The target is a bacterial serine-protein kinase.

Target sequence: MQRLSFDFPADTRILAKIGNLAADAGRNAGFNDVGIGDIQLAIDEACTNTIIHGLKKDPSRTFQLIIQWKTDEIEILIHEKGEPFDPSATRIPDPEASLEDRPVGGLGIYFVRELMDKVEYRTDEEGIKTLRMVKRVSKS

Starting minibinder sequence: RILYVTIDDGNGKPVTADIDLDDILRLIVEVEDPRGTVDLIGEGHDVRRYRNAQGHLVVEIIRLPPQ

Modelled complex:
Amino acid sequence: MQRLSFDFPADTRILAKIGNLAADAGRNAGFNDVGIGDIQLAIDEACTNTIIHGLKKDPSRTFQLIIQWKTDEIEILIHEKGEPFDPSATRIPDPEASLEDRPVGGLGIYFVRELMDKVEYRTDEEGIKTLRMVKRVSKS
Amino acid sequence: RILYVTIDDGNGKPVTADIDLDDILRLIVEVEDPRGTVDLIGEGHDVRRYRNAQGHLVVEIIRLPPQ
């Protein structure tokens, strides 16, 4: 398994870069063009929701994007931090940590659930919102 | 300013990613396989390399401020 973890500002100009990174990871996991397209649409919608609705396009606010993959599987996590970037902080979220599966009422997440095999959302005690999406390569 | 990141997870098929440092604040690359490597080509960044408590190679890349 490989993992890429990014700290991004809340700025919609990064969305094309995120789409390209997701495509590269999907290709390495073994997805075909249809699966890659679904991953790109899902991550774009999720990041747009985080930037616009969660962080209000405030470029002093940040979110963390985690793309991890292995043979036949990709997992994407988005942590809506909301705080300014602190380069002295070395926090890497534990991907094995249990997430609450309380559905989020946002309309954008509704679309993501049609594209991905698993979608989970939670807010921790510090107010940090995490979205988790998983897609597996179809074996048929 | 483009950072070229090559990730080899020990399976003999390296993956290369082109990262525009102007678009990110930090990149952390983690490779689980103990044979794995991460190669970087480019300038304008600080790098920290270590193994975490699970033995995974971790490469943390922070964009340097403009000069």
């Amino acid at each position: 398994m490989q993992r890429l973890s990014f700290d991004f500002p809340a700025d919609t100009r990064i969305l094309a870069k995120i789409g390209n990174l997701a495509a590269d990871a999907g290709r390495n996991a073994g997805f075909n063009d249809v699966g890659i397209g679904d991953i790109q649409l899902a991550i774009d919608e999720a990041c747009t929701n985080t930037i616009i609705h969660g962080l209000k396009k405030d470029p002093s606010r940040t979110f963390q994007l985690i793309i991890q993959w292995k043979t036949d599987e990709i997992e994407i996590l988005i942590h809506e931090k909301g705080e300014p970037f602190d380069p002295s902080a070395t926090r890497i979220p534990d991907p094995e940590a249990s997430l609450e599966d309380r559905p989020v009422g946002g309309l954008g997440i509704y679309f993501v659930r049609e594209l991905m095999d698993k979608v989970e959302y939670r807010t921790d005690e510090e107010g940090i919102k995490t979205l988790r999406m998983v897609k597996r390569v179809s074996k048929s | 300013r483009i950072l070229y990141v090559t990730i080899d997870d020990g399976n003999g098929k390296p993956v290369t990613a082109d990262i525009d440092l102007d678009d990110i604040l930090r990149l952390i690359v983690e490779v689980e396989d103990p044979r794995g490597t991460v190669d970087l080509i480019g300038e304008g960044h600080d790098v920290r390399r270590y193994r975490n408590a699970q033995g995974h190679l971790v490469v943390e890349i922070i964009r340097l401020p403009p000069q």

Every binding outcome here, like every structure, comes from prediction rather than measurement.

## Candidate 1: p.Val29Gln

When p.Val29Gln is introduced, predicted affinity falls far below that of the starting design, which remains the running best. Binder Val29, on strand 3, rests against target Leu4, whereas the glutamine variant cannot be placed reliably on the target. A polar amide probably suits this hydrophobic contact poorly.

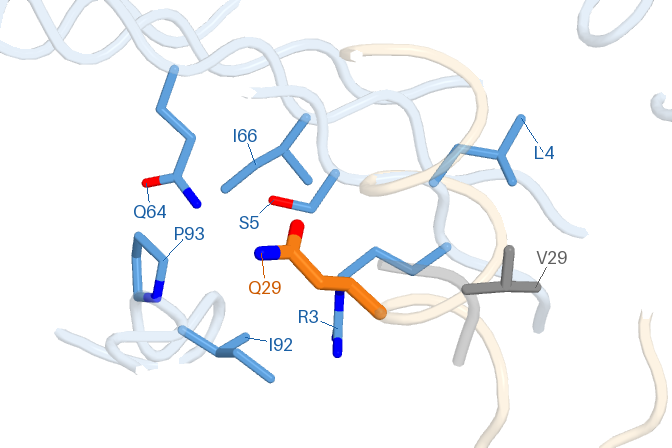
The p.Val29Gln variant is laid onto the earlier pose, with the old side chain gray, the new one orange and target residues, including Arg3, Leu4 and Ser5, blue. Throughout, dashed lines are the polar contacts of just the one model drawn; the text goes by what most predictions agree on, which may be fewer bonds.

## Candidate 2: p.Glu30Gln

For p.Glu30Gln, the predicted outcome is essentially unchanged affinity, and the mutation is not kept. A hydrogen bond replaces the salt bridge to target Arg3, while backbone pairing and packing persist, so the charge appears dispensable.

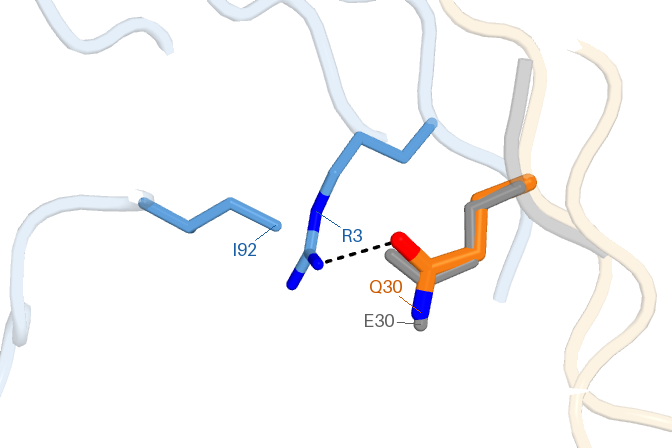
Mutation p.Glu30Gln is shown with target Arg3 and Ile92.

## Candidate 3: p.Arg26Ser

The p.Arg26Ser variant has stronger modelled binding than the running best and replaces it. Binder Arg26 forms a salt bridge with target Asp7 and reaches target Phe85 and the backbone of Asp86, Pro87 and Ala89. Serine gives these up, but keeps the backbone pairing with Asp7 and adds a hydrogen bond to it.

Elsewhere, binder Ile7, Lys13 and Val15 gain contacts with target Leu4, Asn28 and Asp24, respectively, while binder Asp20 and Leu25 lose some packing. The smaller residue may let the binder settle more favorably.

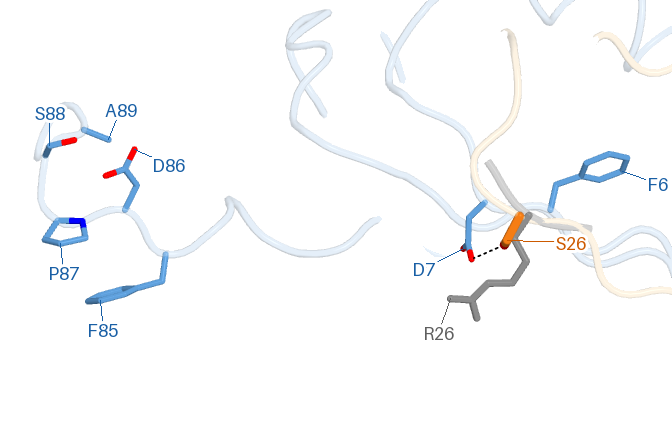
Mutation p.Arg26Ser is shown with target Phe6, Asp7 and Phe85 through Ala89.

## Candidate 4: p.Ala17Phe

With p.Ala17Phe, the binder is predicted to outrank the running best, and the mutation is carried forward. On strand 2, binder Ala17 only grazes target Leu21, whereas phenylalanine lies against target Leu4, Leu21, Asp24, Ala25 and Trp69. The ring plausibly fills a largely hydrophobic hollow between the target's helix and sheet. Among other shifts, target Lys17 trades a salt bridge with binder Asp18 for bridges with binder Asp20 and Asp23.

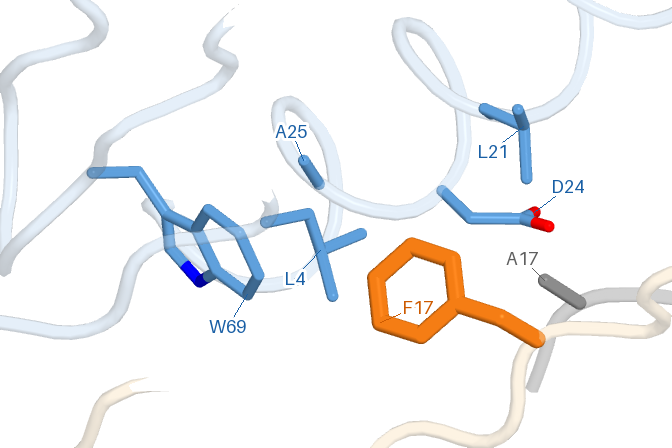
Mutation p.Ala17Phe appears among target Leu4, Leu21, Asp24, Ala25 and Trp69.

## Candidate 5: p.Asp9Asn

When p.Asp9Asn enters the binder, predicted affinity holds, and the running best stands. This loop residue loses its hydrogen bond to target Gln2 but still touches it, suggesting that the bond contributes little.

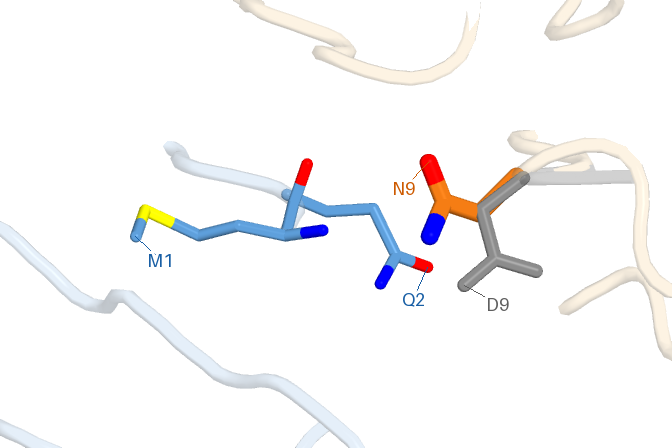
Mutation p.Asp9Asn is shown beside target Met1 and Gln2.

## Candidate 6: p.Ile7Gln

For p.Ile7Gln, the prediction is a large loss of affinity, so isoleucine stays. Binder Ile7, on strand 1, contacts target Gln2 and Leu4, while glutamine finds no lasting partner. Binder Asp9 and Lys13 also lose their hydrogen bonds to the target, and new packing by binder Phe17 and Ile19 apparently cannot compensate. A nonpolar side chain may be needed to seat this edge.

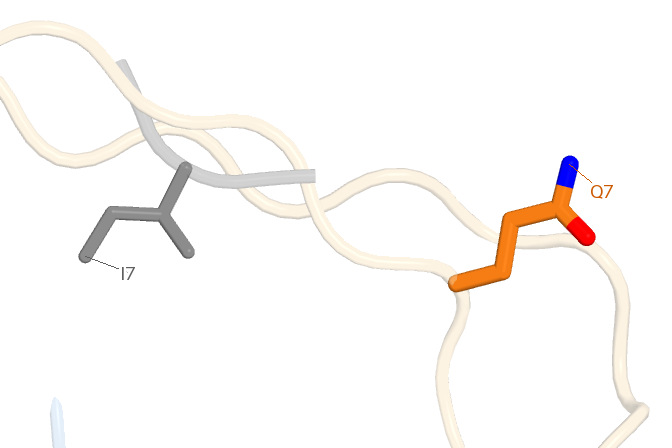
Mutation p.Ile7Gln is shown with the old binder laid onto the new pose and no target residue close enough to draw.

## Candidate 7: p.Arg63Pro

Computed binding of the p.Arg63Pro variant is stronger, making it the new running best. Neither arginine nor proline at this strand 6 position makes a stable contact with the target, so the contacts do not explain the gain.

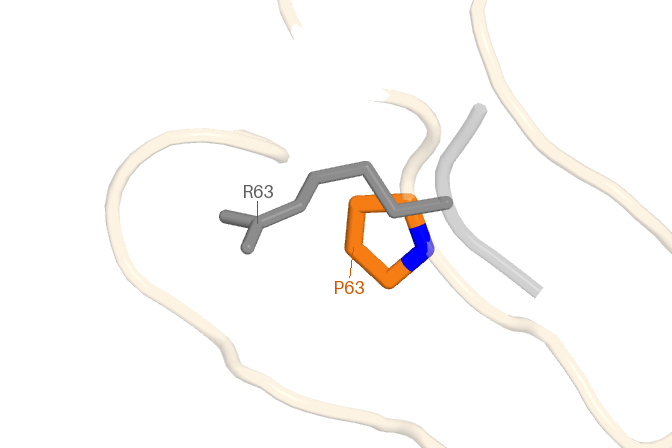
Mutation p.Arg63Pro is shown with no target residue in drawing range.

## Candidate 8: p.Val29Ser

With p.Val29Ser, the binder is expected to rank far below the running best and is set aside. Valine's contact with target Leu4 gives way to a complex with no dependable arrangement. Since small serine and longer glutamine both fare badly, lost hydrophobicity is a likelier cause than size.

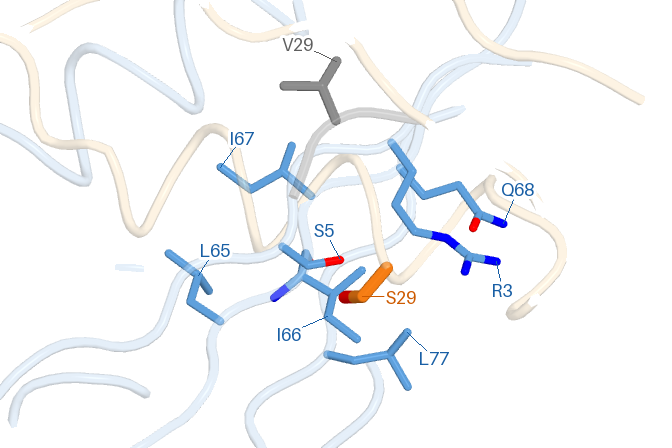
The p.Val29Ser variant is laid onto the earlier pose, near target residues including Arg3, Ser5 and Ile66.

## Candidate 9: p.Ile24Gly

When p.Ile24Gly is introduced, predicted affinity falls, and the mutation is dropped. Binder Ile24 leans from a loop onto target Phe6 and Phe8, which glycine cannot do. Neighboring binder Leu25 gains contact with Phe8 but loses its backbone pairing with target Asp7, so isoleucine may also anchor the start of strand 3.

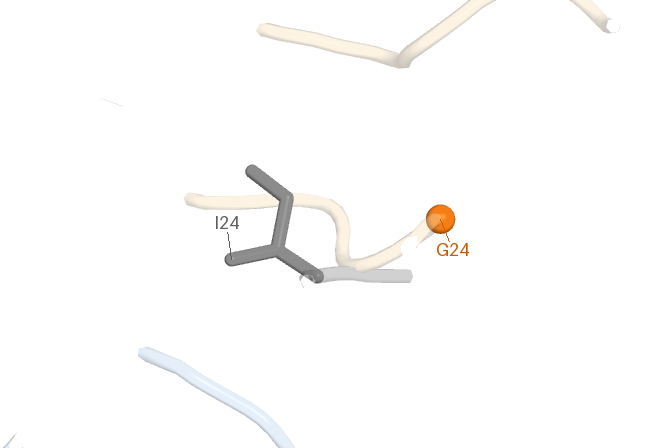
Mutation p.Ile24Gly is shown with the old binder laid onto the new pose and no target residue near enough to draw.

## Candidate 10: p.Asp20Tyr

For p.Asp20Tyr, predicted affinity is about the same, and aspartate is retained. Tyrosine replaces the salt bridge to target Lys17 with packing against that lysine, perhaps an even exchange.

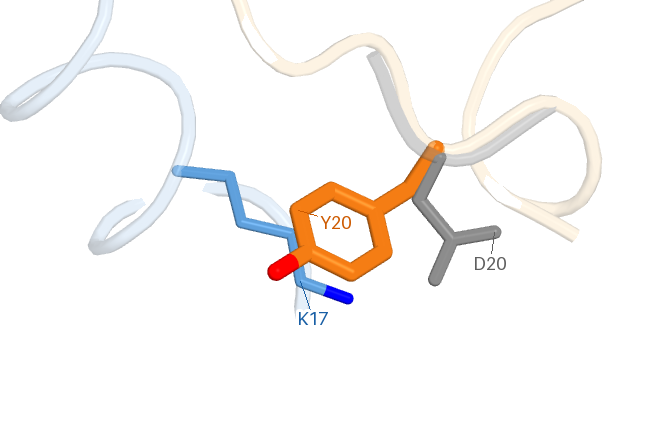
Mutation p.Asp20Tyr is shown beside target Lys17, with the old binder laid onto the new pose.

## Candidate 11: p.Ile41Asp

The p.Ile41Asp variant has far weaker modelled binding than the running best and is discarded. Binder Ile41, on strand 4, has no persistent target contact, yet aspartate leaves the bound arrangement uncertain. Direct contacts cannot account for this; the charge may disturb the binder's own fold.

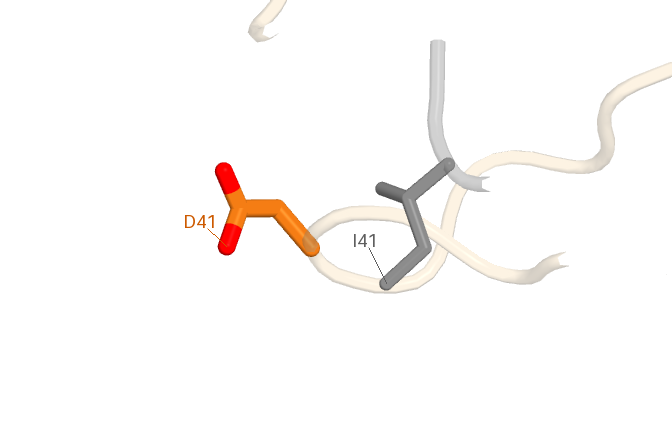
The p.Ile41Asp variant is laid onto the earlier pose, with no target residue in drawing range.

## Candidate 12: p.Glu32Tyr

With p.Glu32Tyr, the binder is predicted to rank alongside the running best, which stands. Both residues touch target Met1 and pair with its backbone. Tyrosine adds a hydrogen bond to target Arg3, without evident benefit.

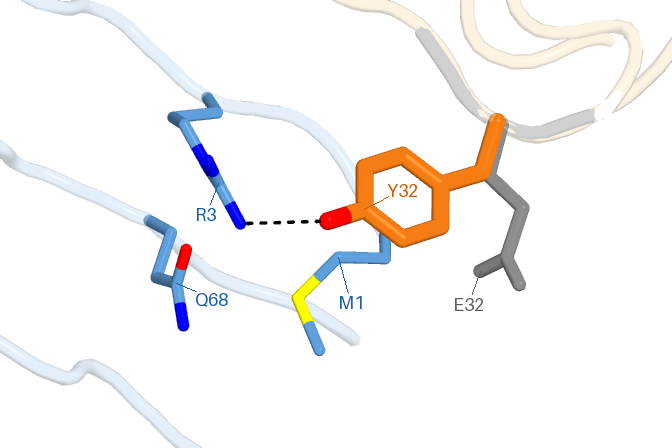
Mutation p.Glu32Tyr is shown with target Met1, Arg3 and Gln68.

## Candidate 13: p.Lys13Asn

When p.Lys13Asn is made, computed affinity holds steady, and lysine stays. Either loop residue forms a backbone hydrogen bond to target Asn28, which probably makes the side chain secondary.

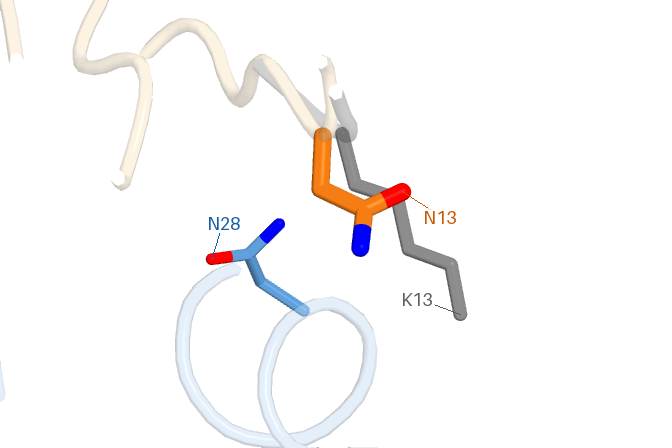
Mutation p.Lys13Asn appears beside target Asn28.

## Candidate 14: p.Leu27Gln

For p.Leu27Gln, the predicted outcome is a steep loss of affinity, and leucine is retained. Binder Leu27 sits against target Leu4 and Phe6, while glutamine yields no trustworthy binding mode. As at binder position 29, a polar group seems to disrupt the hydrophobic face of strand 3.

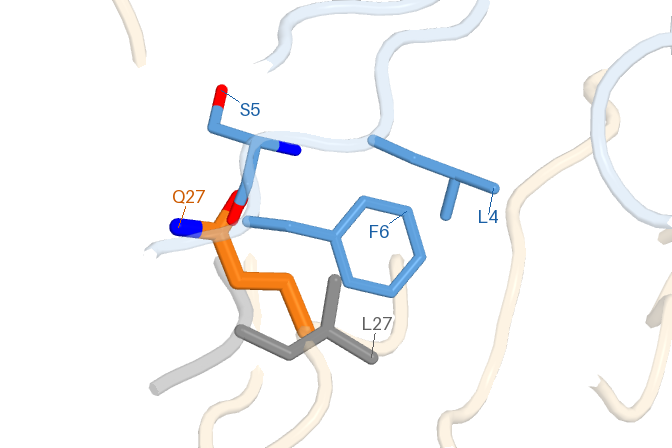
The p.Leu27Gln variant is laid onto the earlier pose, beside target Leu4, Ser5 and Phe6.

## Candidate 15: p.Ile24Met

Modelled binding of the p.Ile24Met variant is on par with that of the running best, which is unchanged. Methionine preserves the contacts with target Phe6 and Phe8. Set against glycine, this suggests that the position needs nonpolar bulk more than an exact shape.

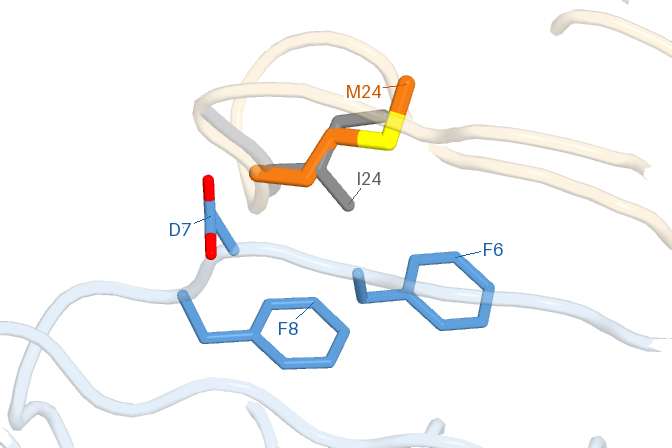
Mutation p.Ile24Met is shown with target Phe6, Asp7 and Phe8.

## Candidate 16: p.Asp18Leu

With p.Asp18Leu, the binder is expected to match the running best and does not replace it. Both residues merely brush target Leu21, although binder Ile19 now reaches it. Leucine here probably lies too far outside the interface to help.

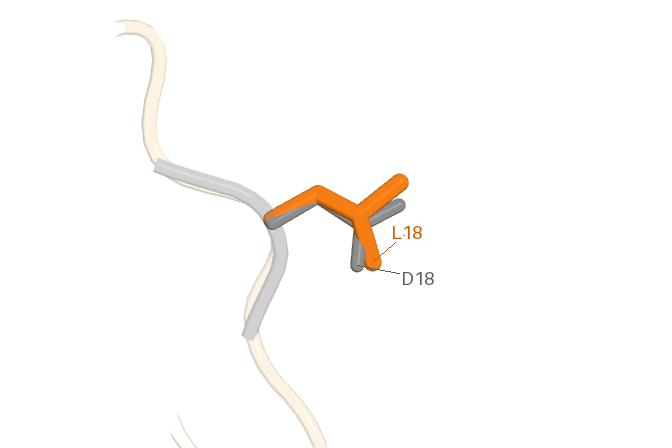
Mutation p.Asp18Leu is shown with no target residue close enough to draw.

## Candidate 17: p.Glu30Ile

When p.Glu30Ile is introduced, predicted affinity holds, and glutamate stays. The salt bridge to target Arg3 disappears, but packing and backbone pairing survive. As with glutamine, these seem sufficient.

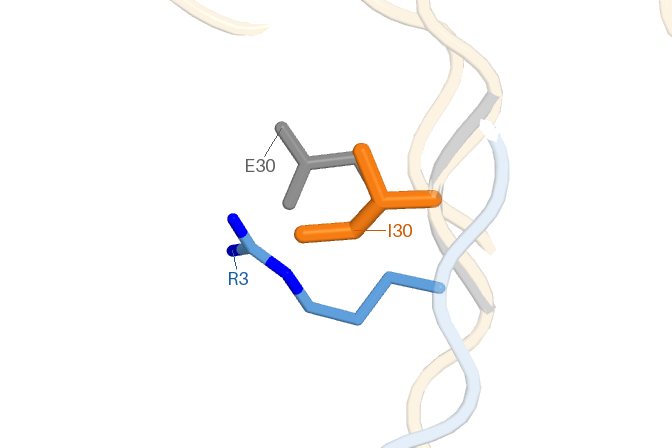
Mutation p.Glu30Ile appears beside target Arg3.

## Candidate 18: p.Leu25Val

For p.Leu25Val, no appreciable change in affinity is predicted, and the mutation is not kept. Valine maintains packing and backbone pairing with target Asp7 but no longer reaches target Thr62, apparently a minor contact.

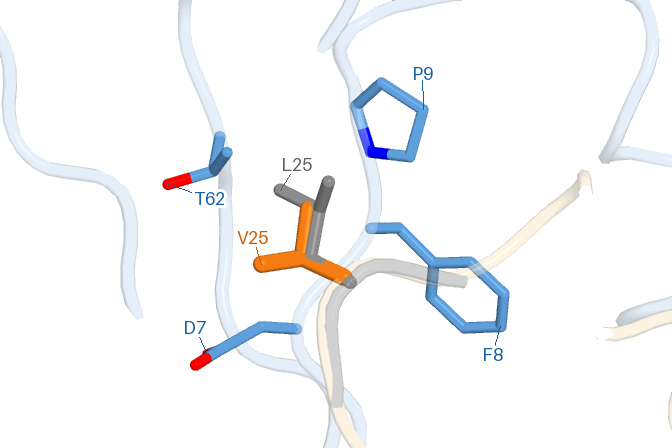
Mutation p.Leu25Val is shown with target Asp7, Phe8, Pro9 and Thr62.

## Candidate 19: p.Ile28Thr

Computed binding of the p.Ile28Thr variant is level with that of the running best, so isoleucine remains. Both residues pair with target Ser5 through the backbone, and threonine, also β-branched, probably supports the strand equally well.

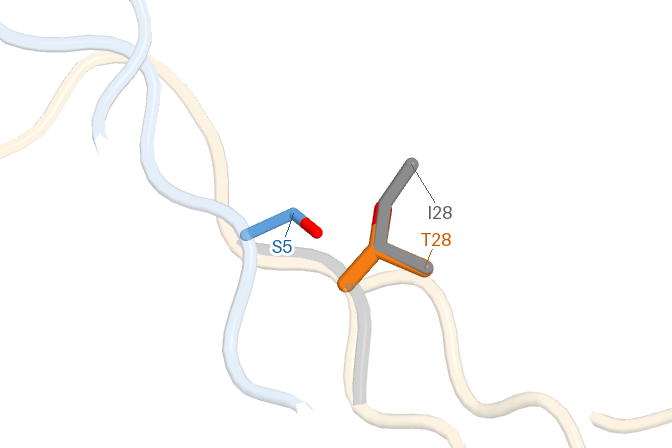
Mutation p.Ile28Thr appears beside target Ser5.

## The overall best design

The best design carries p.Ala17Phe/p.Arg26Ser/p.Arg63Pro and is predicted to bind far better than the start, through a confidently modelled interface.

Final sequence: RILYVTIDDGNGKPVTFDIDLDDILSLIVEVEDPRGTVDLIGEGHDVRRYRNAQGHLVVEIIPLPPQ

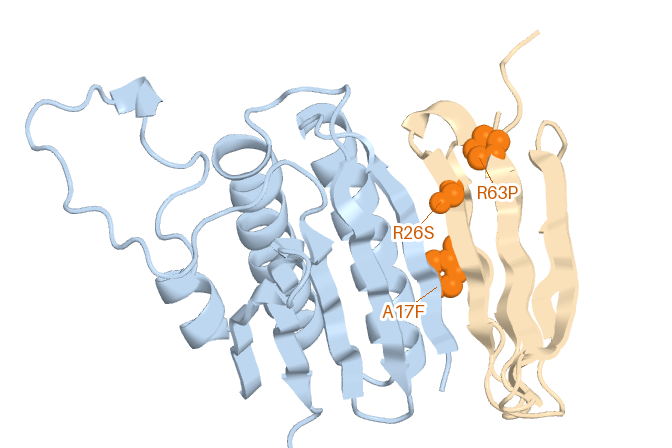
The final complex is shown with the target pale blue, the binder pale orange and side chains that differ from the start as orange spheres.

The predictions favor a binder whose strand 3 pairs with the backbone of target Arg3, Ser5 and Asp7, while nonpolar side chains cover target Leu4, Phe6 and Phe8. Binder Ile7, Leu27 and Val29 supply that cover, together with isoleucine or methionine at position 24. Phenylalanine is preferred to alanine at binder position 17, where it reaches target Leu21 and Trp69. Small, polar serine is preferred to arginine at 26, and proline is favored at 63 for reasons the contacts leave open.

Binder positions 9, 13, 18, 20, 25, 28, 30 and 32 tolerate the substitutions tried, and individual salt bridges appear replaceable. What the predictions disfavor is a polar residue at binder position 7, 27 or 29, glycine at 24, or aspartate in place of Ile41, even though that residue makes no lasting contact with the target.